A phenylalanine flanked by alanines and acidic residues is the only aromatic side chain in a largely helical site on the target, a CARD domain-containing protein from Eutheria. The binder directed at this site is a nanobody (VHH), examined here through a series of mutants, each compared with the best design so far, called the working design. All structures and effects on binding come from a computational model, and none is measured.

The target sequence, which may be a single domain of the protein, is: TDKVLLEKRKLFIQAVNEGTINGLLDELLERKVLSREEMQIIIHQNPTDMKKARALIDSVVPKGHRACQICISYICDADAFLAEKIGLS

The starting nanobody is: EVQLVESGGGVVQPGGSLRLSCAASGFTFSLANLYWYRQAAGIERELIASINTRGVPQYVDSVKGRFTISRDNSENTMYLQMNSLRAEDTGLYYCASINTDEDGDLLGGKYWGQGTLVTVSS

The two are predicted to dock like this:
């Protein structure tokens, strides 16, 4: 969960694509894991997908077990091959 | 208790077709992400197809256009229609699930069936 997501941080950053990043940001905002302010920081202060992915995962992991579960559940639902590739599923 | 039971495997000639089924029980089927994996001899299991809770499929490139994953939530069954089968499709086929609750939260880990054997040979 939070430990699992932290363990897979490097692989996530290296493998995730723009579509999954954008979908994650939308899901995490809807599920109230991220505030609007946090989302805007991730989008606007991180010019590459790799930097956005880093900022995203680093925002989620410290928020605890449920926040990480929401993130993992979304990845498994939206991008099954990413989830498999990095060992989240 | 979560159960996944595959069926439909068998021996078929190259160019033939098979339809695999995965009958599920012990969880809310409509809230599960569902998967087909394939394992050839001496090789690790490979994810070949998935279908999410909304019915959206994904495929590995080697099966795209030949295999079709589907789900029937009313019968708690997932299917894999395999057309234009090739020798390299030979292997043990597993279904798997990742289950969620009504809030979208993960319920337990990944669950596996026992596998059904598909042999493509002349």
């Amino acid at each position: 969960t939070d430990k699992v997501l932290l363990e897979k941080r490097k692989l996530f950053i290296q493998a995730v694509n723009e579509g999954t990043i954008n979908g994650l940001l939308d899901e995490l905002l809807e599920r109230k894991v991220l505030s609007r302010e946090e989302m805007q920081i991730i989008i606007h202060q991180n010019p590459t997908d790799m930097k956005k992915a880093r900022a995203l995962i680093d925002s989620v992991v410290p928020k605890g077990h449920r926040a990480c579960q929401i993130c993992i559940s979304y990845i498994c639902d939206a991008d099954a091959f990413l989830a498999e590739k990095i060992g989240l599923s | 208790e979560v159960q996944l039971v595959e069926s439909g495997g068998g021996v078929v000639q190259p160019g033939g077709s098979l339809r695999l089924s995965c009958a599920a029980s012990g969880f809310t089927f409509s809230l599960a992400n569902l998967y087909w994996y394939r394992q050839a001899a001496g090789i690790e299991r490979e994810l070949i197809a998935s279908i999410n809770t909304r019915g959206v499929p994904q495929y590995v490139d080697s099966v795209k256009g030949r295999f079709t994953i589907s789900r029937d939530n009313s019968e708690n069954t997932m299917y894999l229609q395999m057309n234009s089968l090739r020798a390299e499709d030979t292997g043990l086929y597993y279904c798997a699930s990742i289950n969620t609750d009504e809030d979208g939260d993960l319920l337990g880990g990944k669950y596996w069936g026992q596998g059904t054997l598909v042999t493509v040979s002349s």

Numbering is sequential along each chain and follows no antibody scheme. In the starting model, the nanobody's framework residues Tyr37, Leu47 and Val60 cover target Ala80, Phe81 and Glu84. CDR1 and CDR2 meet the target from Asp77 to Phe81, while CDR3 reaches its Arg31, Arg66, Ile72, Ser73, Glu84 and Ser89.

The first mutant, Gln58Leu in CDR2, comes out behind the starting design in the prediction. The glutamine hydrogen bonds to the backbone of target Ala78 and Ala80 and rests against Phe81. Leucine has no polar group to offer that backbone, which may explain the loss, although the mutant cannot be placed reliably enough to tell.

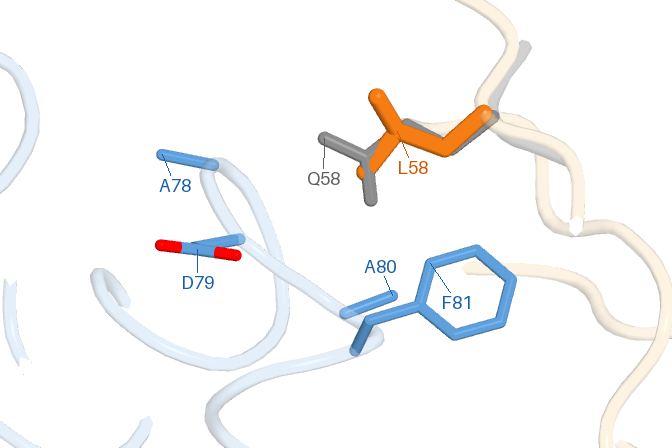
Gln58Leu beside target Ala78, Asp79, Ala80 and Phe81, with the old side chain gray, the new one orange and target residues blue. Only one of the repeated predictions is pictured each time, with dashes for its possible hydrogen bonds; the text goes by what most predictions agree on, which may be fewer bonds.

Asn52Arg, also in CDR2, is strongly disfavored by the calculation. Asn52 lies against target Asp77 and hydrogen bonds to its backbone, whereas the mutant yields no trustworthy arrangement of the complex. Arginine complements the aspartate in charge, but it is probably too long for a position where a short amide approaches the main chain.

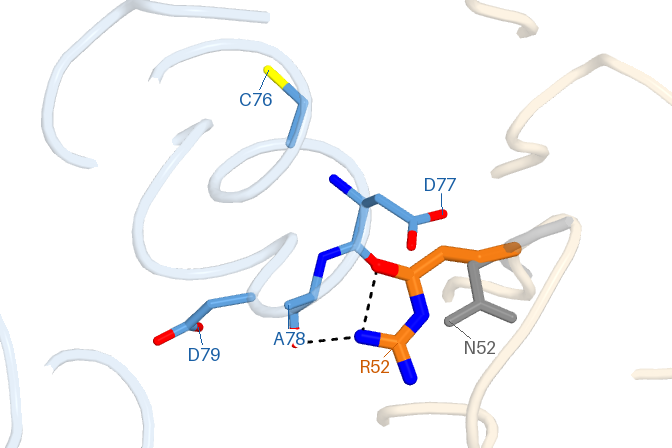
Asn52Arg with target Cys76, Asp77, Ala78 and Asp79.

At the next position, Thr53Lys is predicted to be beneficial. The threonine's hydrogen bond to target Asp77 becomes a salt bridge, suggesting that here a flexible, positively charged side chain has room to reach the carboxylate. Lys53 enters the working design.

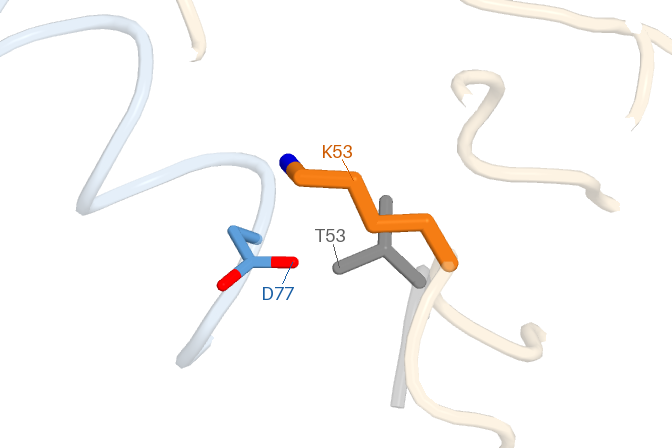
Thr53Lys beside target Asp77.

With Leu106Asp in CDR3, the modelled interface deteriorates. Leucine sits against target Ile72 and Ser73, but aspartate finds no stable partner, as might be expected of a charge placed beside a hydrocarbon side chain. Binder Gln58 gains contact with target Asp79, yet binder Arg54, Asp103 and Lys110 lose their respective interactions with target Asp77, Arg31 and Ser89. The leucine stays.

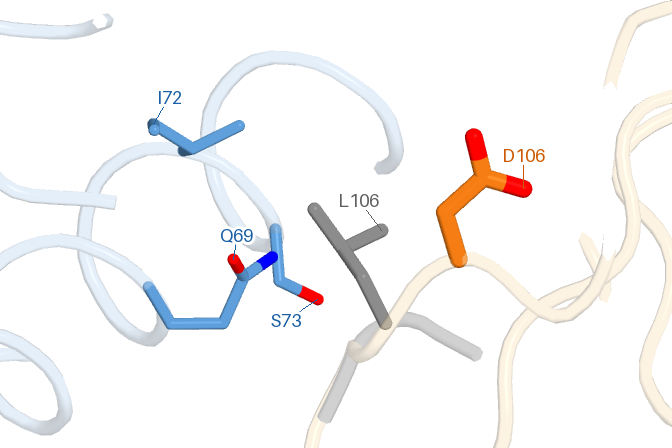
Leu106Asp with target Gln69, Ile72 and Ser73.

The conservative CDR3 mutation Asp105Glu is predicted to be neutral and is not kept. Aspartate forms salt bridges with target Arg31 and Arg66, while the longer glutamate pairs only with Arg66. The bridge to Arg31 thus appears to contribute little.

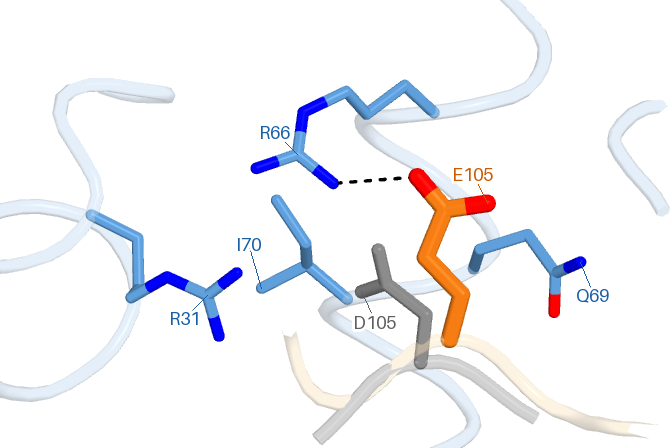
Asp105Glu among target Arg31, Arg66, Gln69 and Ile70.

Gln58Phe underperforms the working design in silico by a wide margin. An aromatic ring might in principle stack on target Phe81, but it cannot replace the glutamine's hydrogen bonds to the backbone of Ala78 and Ala80, and the model settles on no dependable pose. Together with the leucine mutant, this suggests that hydrophobic bulk is a poor substitute for the amide.

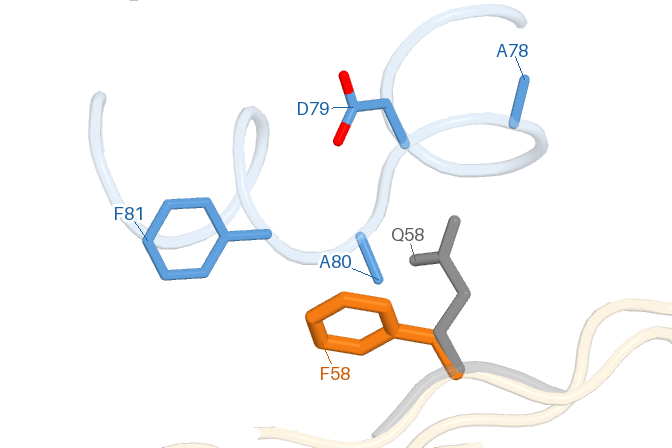
Gln58Phe beside target Ala78, Asp79, Ala80 and Phe81.

Asp105Leu comes out far ahead in the prediction. The salt bridges to target Arg31 and Arg66 disappear, and the leucine instead lies against Gln69 and Ile70 on a target helix. Exposed ion pairs often yield little net energy because both partners must shed water, so covering this patch with a nonpolar side chain is plausibly worth more than matching the nearby charges. Leu105 joins Lys53 in the working design.

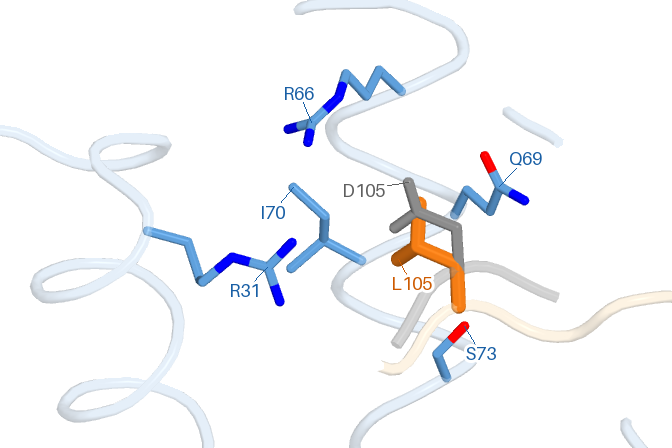
Asp105Leu with target Arg31, Arg66, Gln69, Ile70 and Ser73.

The adjacent mutation Gly104His is predicted to be deleterious. Glycine only grazes target Ser73, and histidine makes no lasting contact, but the surrounding interface shifts. Binder Leu105 leaves target Gln69 and Ile70, and the backbone of binder Leu106 loses its hydrogen bond to Ser73. New salt bridges from binder Glu102 to target Arg31 and Arg66, and a hydrogen bond from binder Asn33 to the backbone of target Cys76, apparently do not compensate.

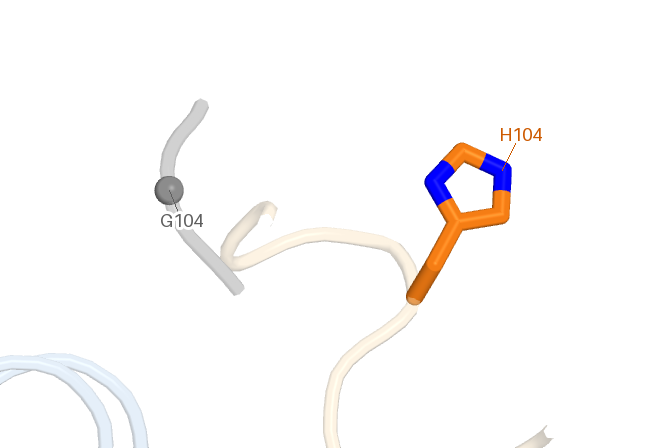
Gly104His, with the old binder laid onto the new pose and no target residue near enough to draw.

Tyr59Ile in CDR2 leaves the prediction essentially unchanged. Either side chain only brushes target Phe81, so the exchange has little at the interface to alter, and the tyrosine remains.

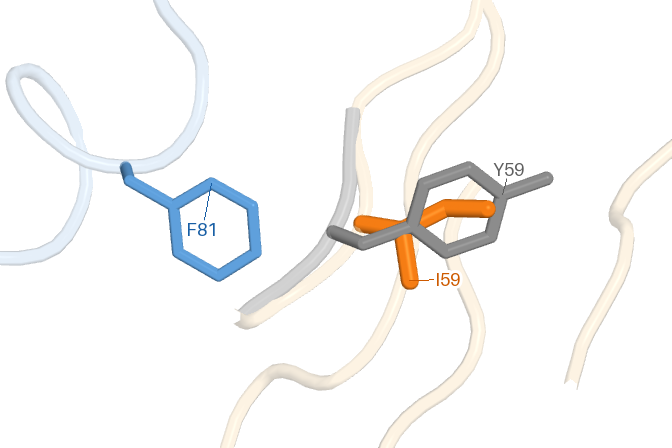
Tyr59Ile near target Phe81.

The modelled interface deteriorates sharply with Leu105Ser. Where leucine covers target Gln69 and Ile70, serine scarcely reaches Gln69, and the hydrogen bond to target Ser73 passes from the backbone of binder Leu106 to that of Gly104. Since serine is also uncharged, the advantage of leucine over aspartate probably comes from nonpolar packing and not simply from removing a charge.

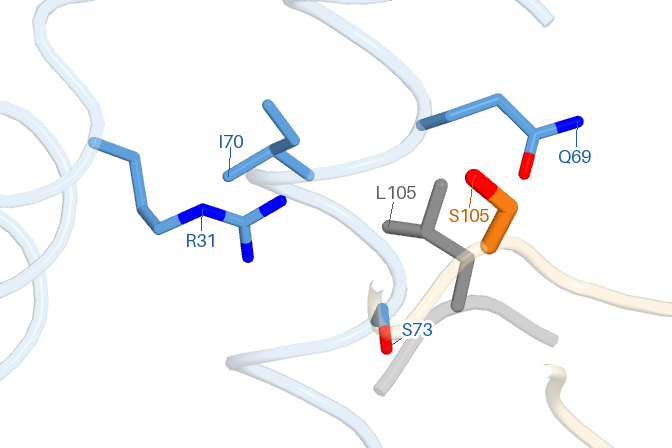
Leu105Ser with target Arg31, Gln69, Ile70 and Ser73.

Ile98Asn, near the start of CDR3, is neither favored nor disfavored by the calculation. The isoleucine touches target Ser89, the last residue of the chain shown, while asparagine has no consistent partner. Binder Lys110 gains a hydrogen bond to Ser89, and binder Gln58 trades its bond to the backbone of target Ala78 for one to Asp79. These changes may balance or may all be minor, and Ile98 is retained.

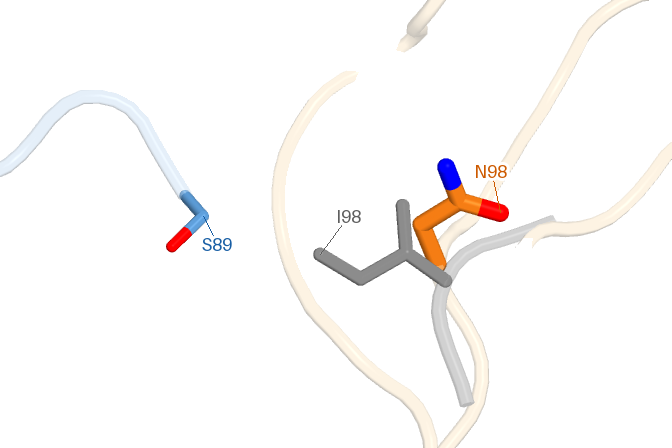
Ile98Asn near target Ser89.

Gly104Leu comes out behind in the prediction. The glycine's marginal contact with target Ser73 gives way to a side chain with no steady hold on the target, and the rearrangement seen with histidine recurs. Binder Glu102 pairs with target Arg31 and Arg66 and binder Asn33 bonds to the Cys76 backbone, while Leu105 loses its packing and Leu106 its backbone hydrogen bond. That such different side chains act alike suggests that the loop needs the small size or backbone freedom of glycine to seat Leu105.

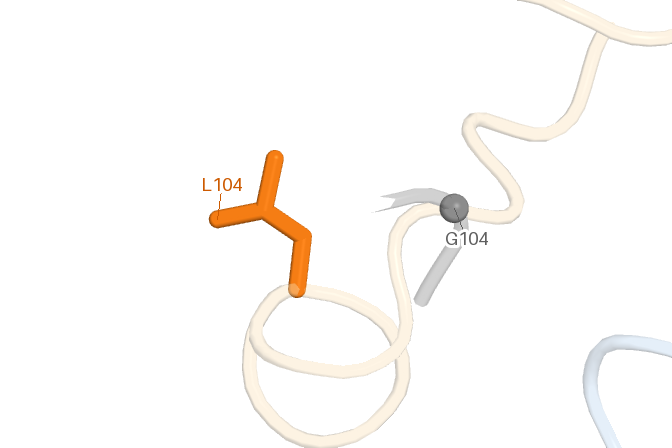
Gly104Leu, with the old binder superposed on the new pose and no target residue within drawing range.

Ile98Trp performs on a par with the working design in silico. The large indole keeps the contact with target Ser89 and extends to Cys76. The contacts do not explain why this added packing brings no gain, and the mutation is not carried forward.

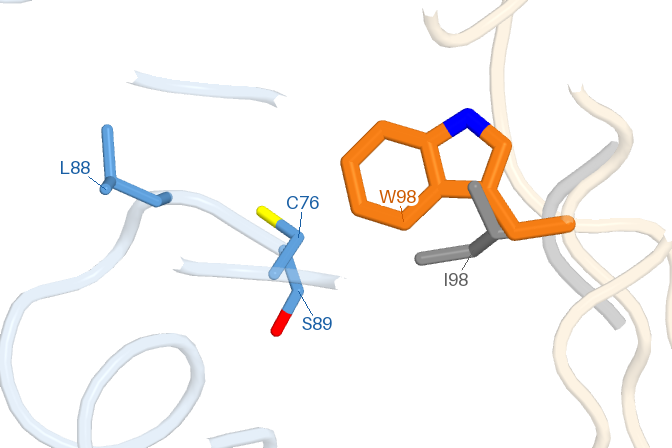
Ile98Trp with target Cys76, Leu88 and Ser89.

In CDR1, Asn33Leu is favored by the calculation. Asparagine merely skims target Cys76 and Asp77, whereas leucine, similar in size but nonpolar, fits against both. Binder Lys53 loses its salt bridge to Asp77, so the closer packing seems to outweigh that ion pair. The working design now carries Leu33, Lys53 and Leu105.

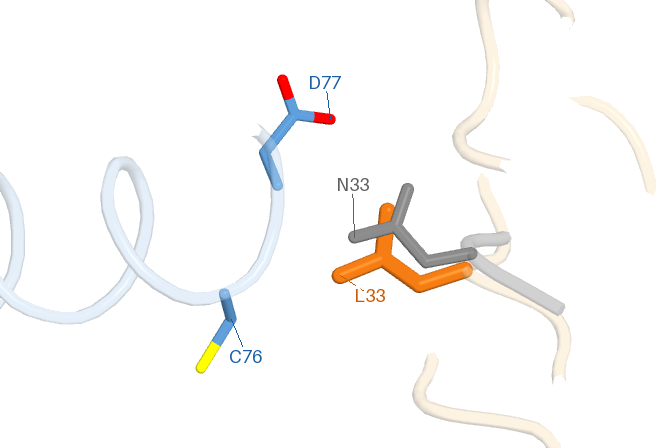
Asn33Leu beside target Cys76 and Asp77.

Ile98Val is predicted to be neutral and is set aside. Shorter by one carbon, valine no longer maintains the contact with target Ser89, which again appears dispensable.

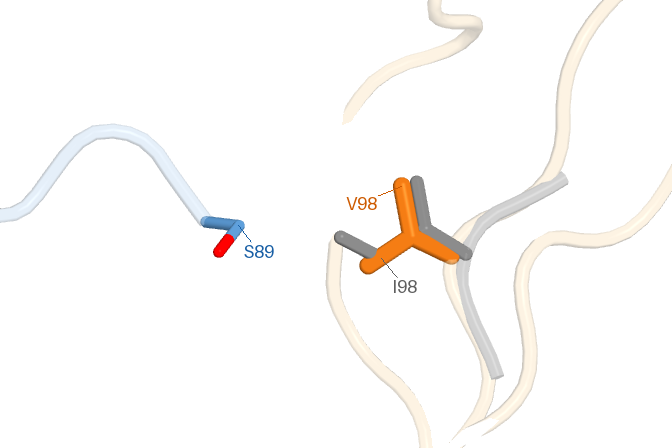
Ile98Val near target Ser89.

With Val56Arg in CDR2, the modelled interface neither improves nor deteriorates. Valine has no regular contact with the target, while arginine reaches the backbone of target Ala78 and hydrogen bonds to it. The cost of ordering so flexible a side chain may cancel the benefit, and Val56 stays.

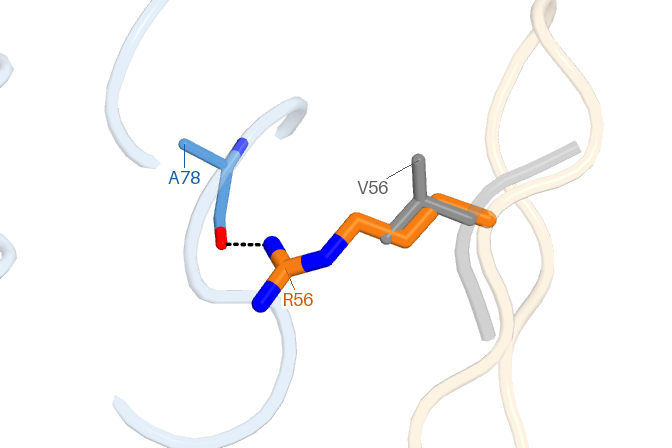
Val56Arg near target Ala78.

Ile98Arg comes out level with the working design in the prediction. Arginine preserves the packing against target Ser89 and adds a hydrogen bond to the backbone of Leu88. Elsewhere, binder Leu106 picks up target Ile72 and binder Lys110 hydrogen bonds to Ser89. The richer contacts are not reflected in the outcome, and the mutation is not adopted.

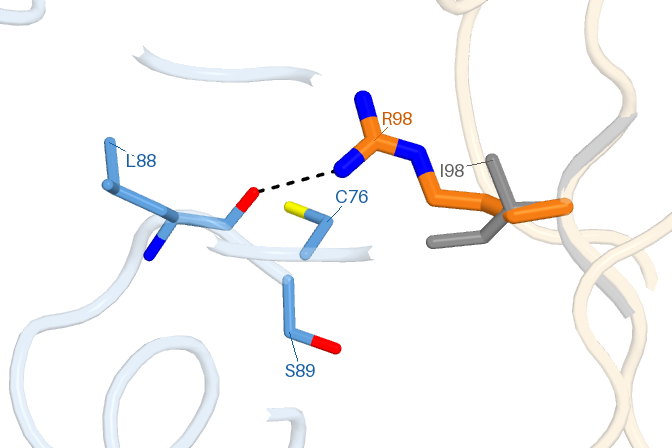
Ile98Arg with target Cys76, Leu88 and Ser89.

The calculation is indifferent to Ile98Leu. Leucine rests on target Ser89 much as its isomer does, and binder Leu47 loses contact with target Ala80 at no evident cost. Isoleucine remains in place.

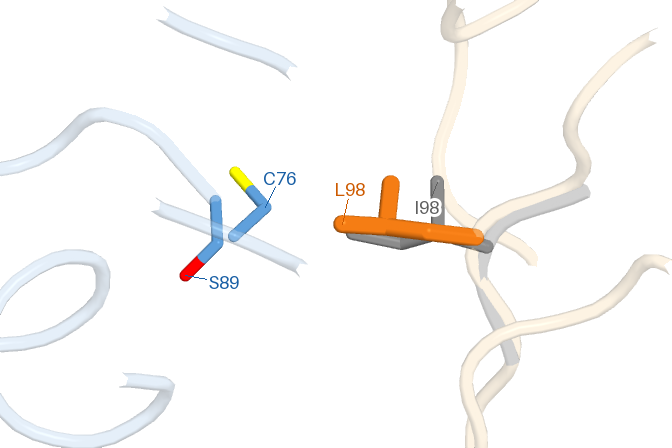
Ile98Leu beside target Cys76 and Ser89.

Leu33Ala underperforms in silico. A methyl group hardly reaches target Cys76 and Asp77, which the leucine covers. Binder Tyr35 gains a hydrogen bond to the Cys76 backbone and contact with target Ala80, and the backbone of binder Lys53 bonds to Asp77. However, binder Asn52 and Gln58 lose their bonds to the backbone of target Asp77 and Ala78, respectively, and binder Ile98 leaves target Ser89. The bulk of leucine probably both fills this space and helps keep CDR2 aligned.

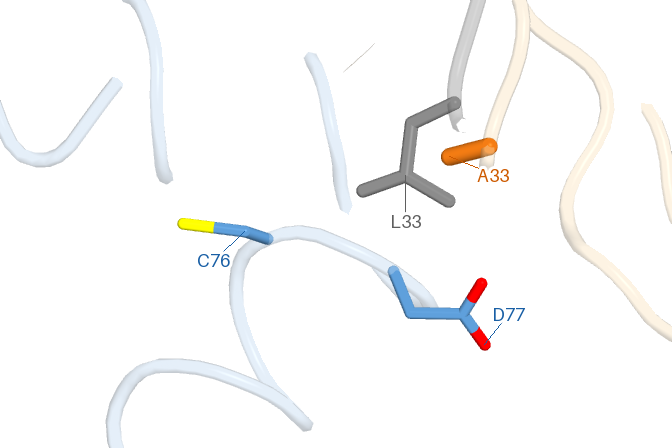
Leu33Ala beside target Cys76 and Asp77.

The best design overall combines Asn33Leu, Thr53Lys and Asp105Leu. It comes out far ahead of the starting nanobody in the prediction, and its interface is modelled with confidence.

Its sequence is: EVQLVESGGGVVQPGGSLRLSCAASGFTFSLALLYWYRQAAGIERELIASINKRGVPQYVDSVKGRFTISRDNSENTMYLQMNSLRAEDTGLYYCASINTDEDGLLLGGKYWGQGTLVTVSS

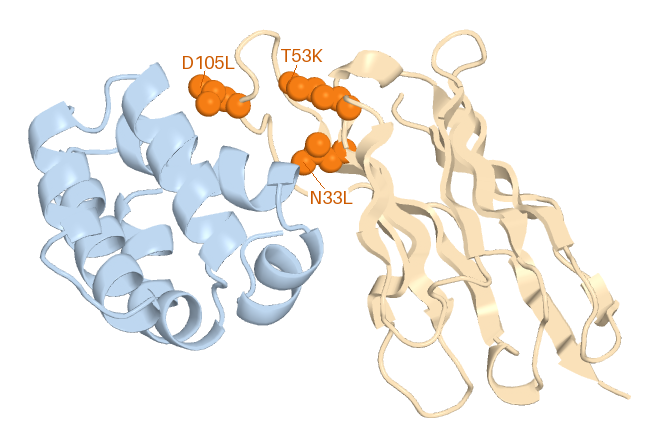
The whole final complex, with the target pale blue, the binder pale orange and side chains that differ from the start as orange spheres.

Against this target, the predictions favor leucine-sized nonpolar side chains on the helical surface. The largest effect is at binder position 105, where leucine over target Gln69 and Ile70 is much preferred to serine or to an aspartate paired with the nearby arginines. Leucine is also favored at position 33, against target Cys76 and Asp77, and at 106, against Ser73 and Cys76. Glycine at 104 appears to permit the CDR3 packing, so bulky residues there are best avoided, as are an acid at 106 and a very small side chain at 33.

Along the target backbone from Asp77 to Ala80, the predictions instead favor the hydrogen-bonding amides of binder Asn52 and Gln58, and disfavor arginine at the former and hydrophobic residues at the latter. Lysine is preferred to threonine at 53, although its salt bridge is absent from the final model. Binder Tyr37, Leu47, Val60, Asp103 and Lys110 also contact the target, but their preferences are untested. Positions 56, 59 and 98 tolerate every substitution tried without predicted gain, even where new contacts appear.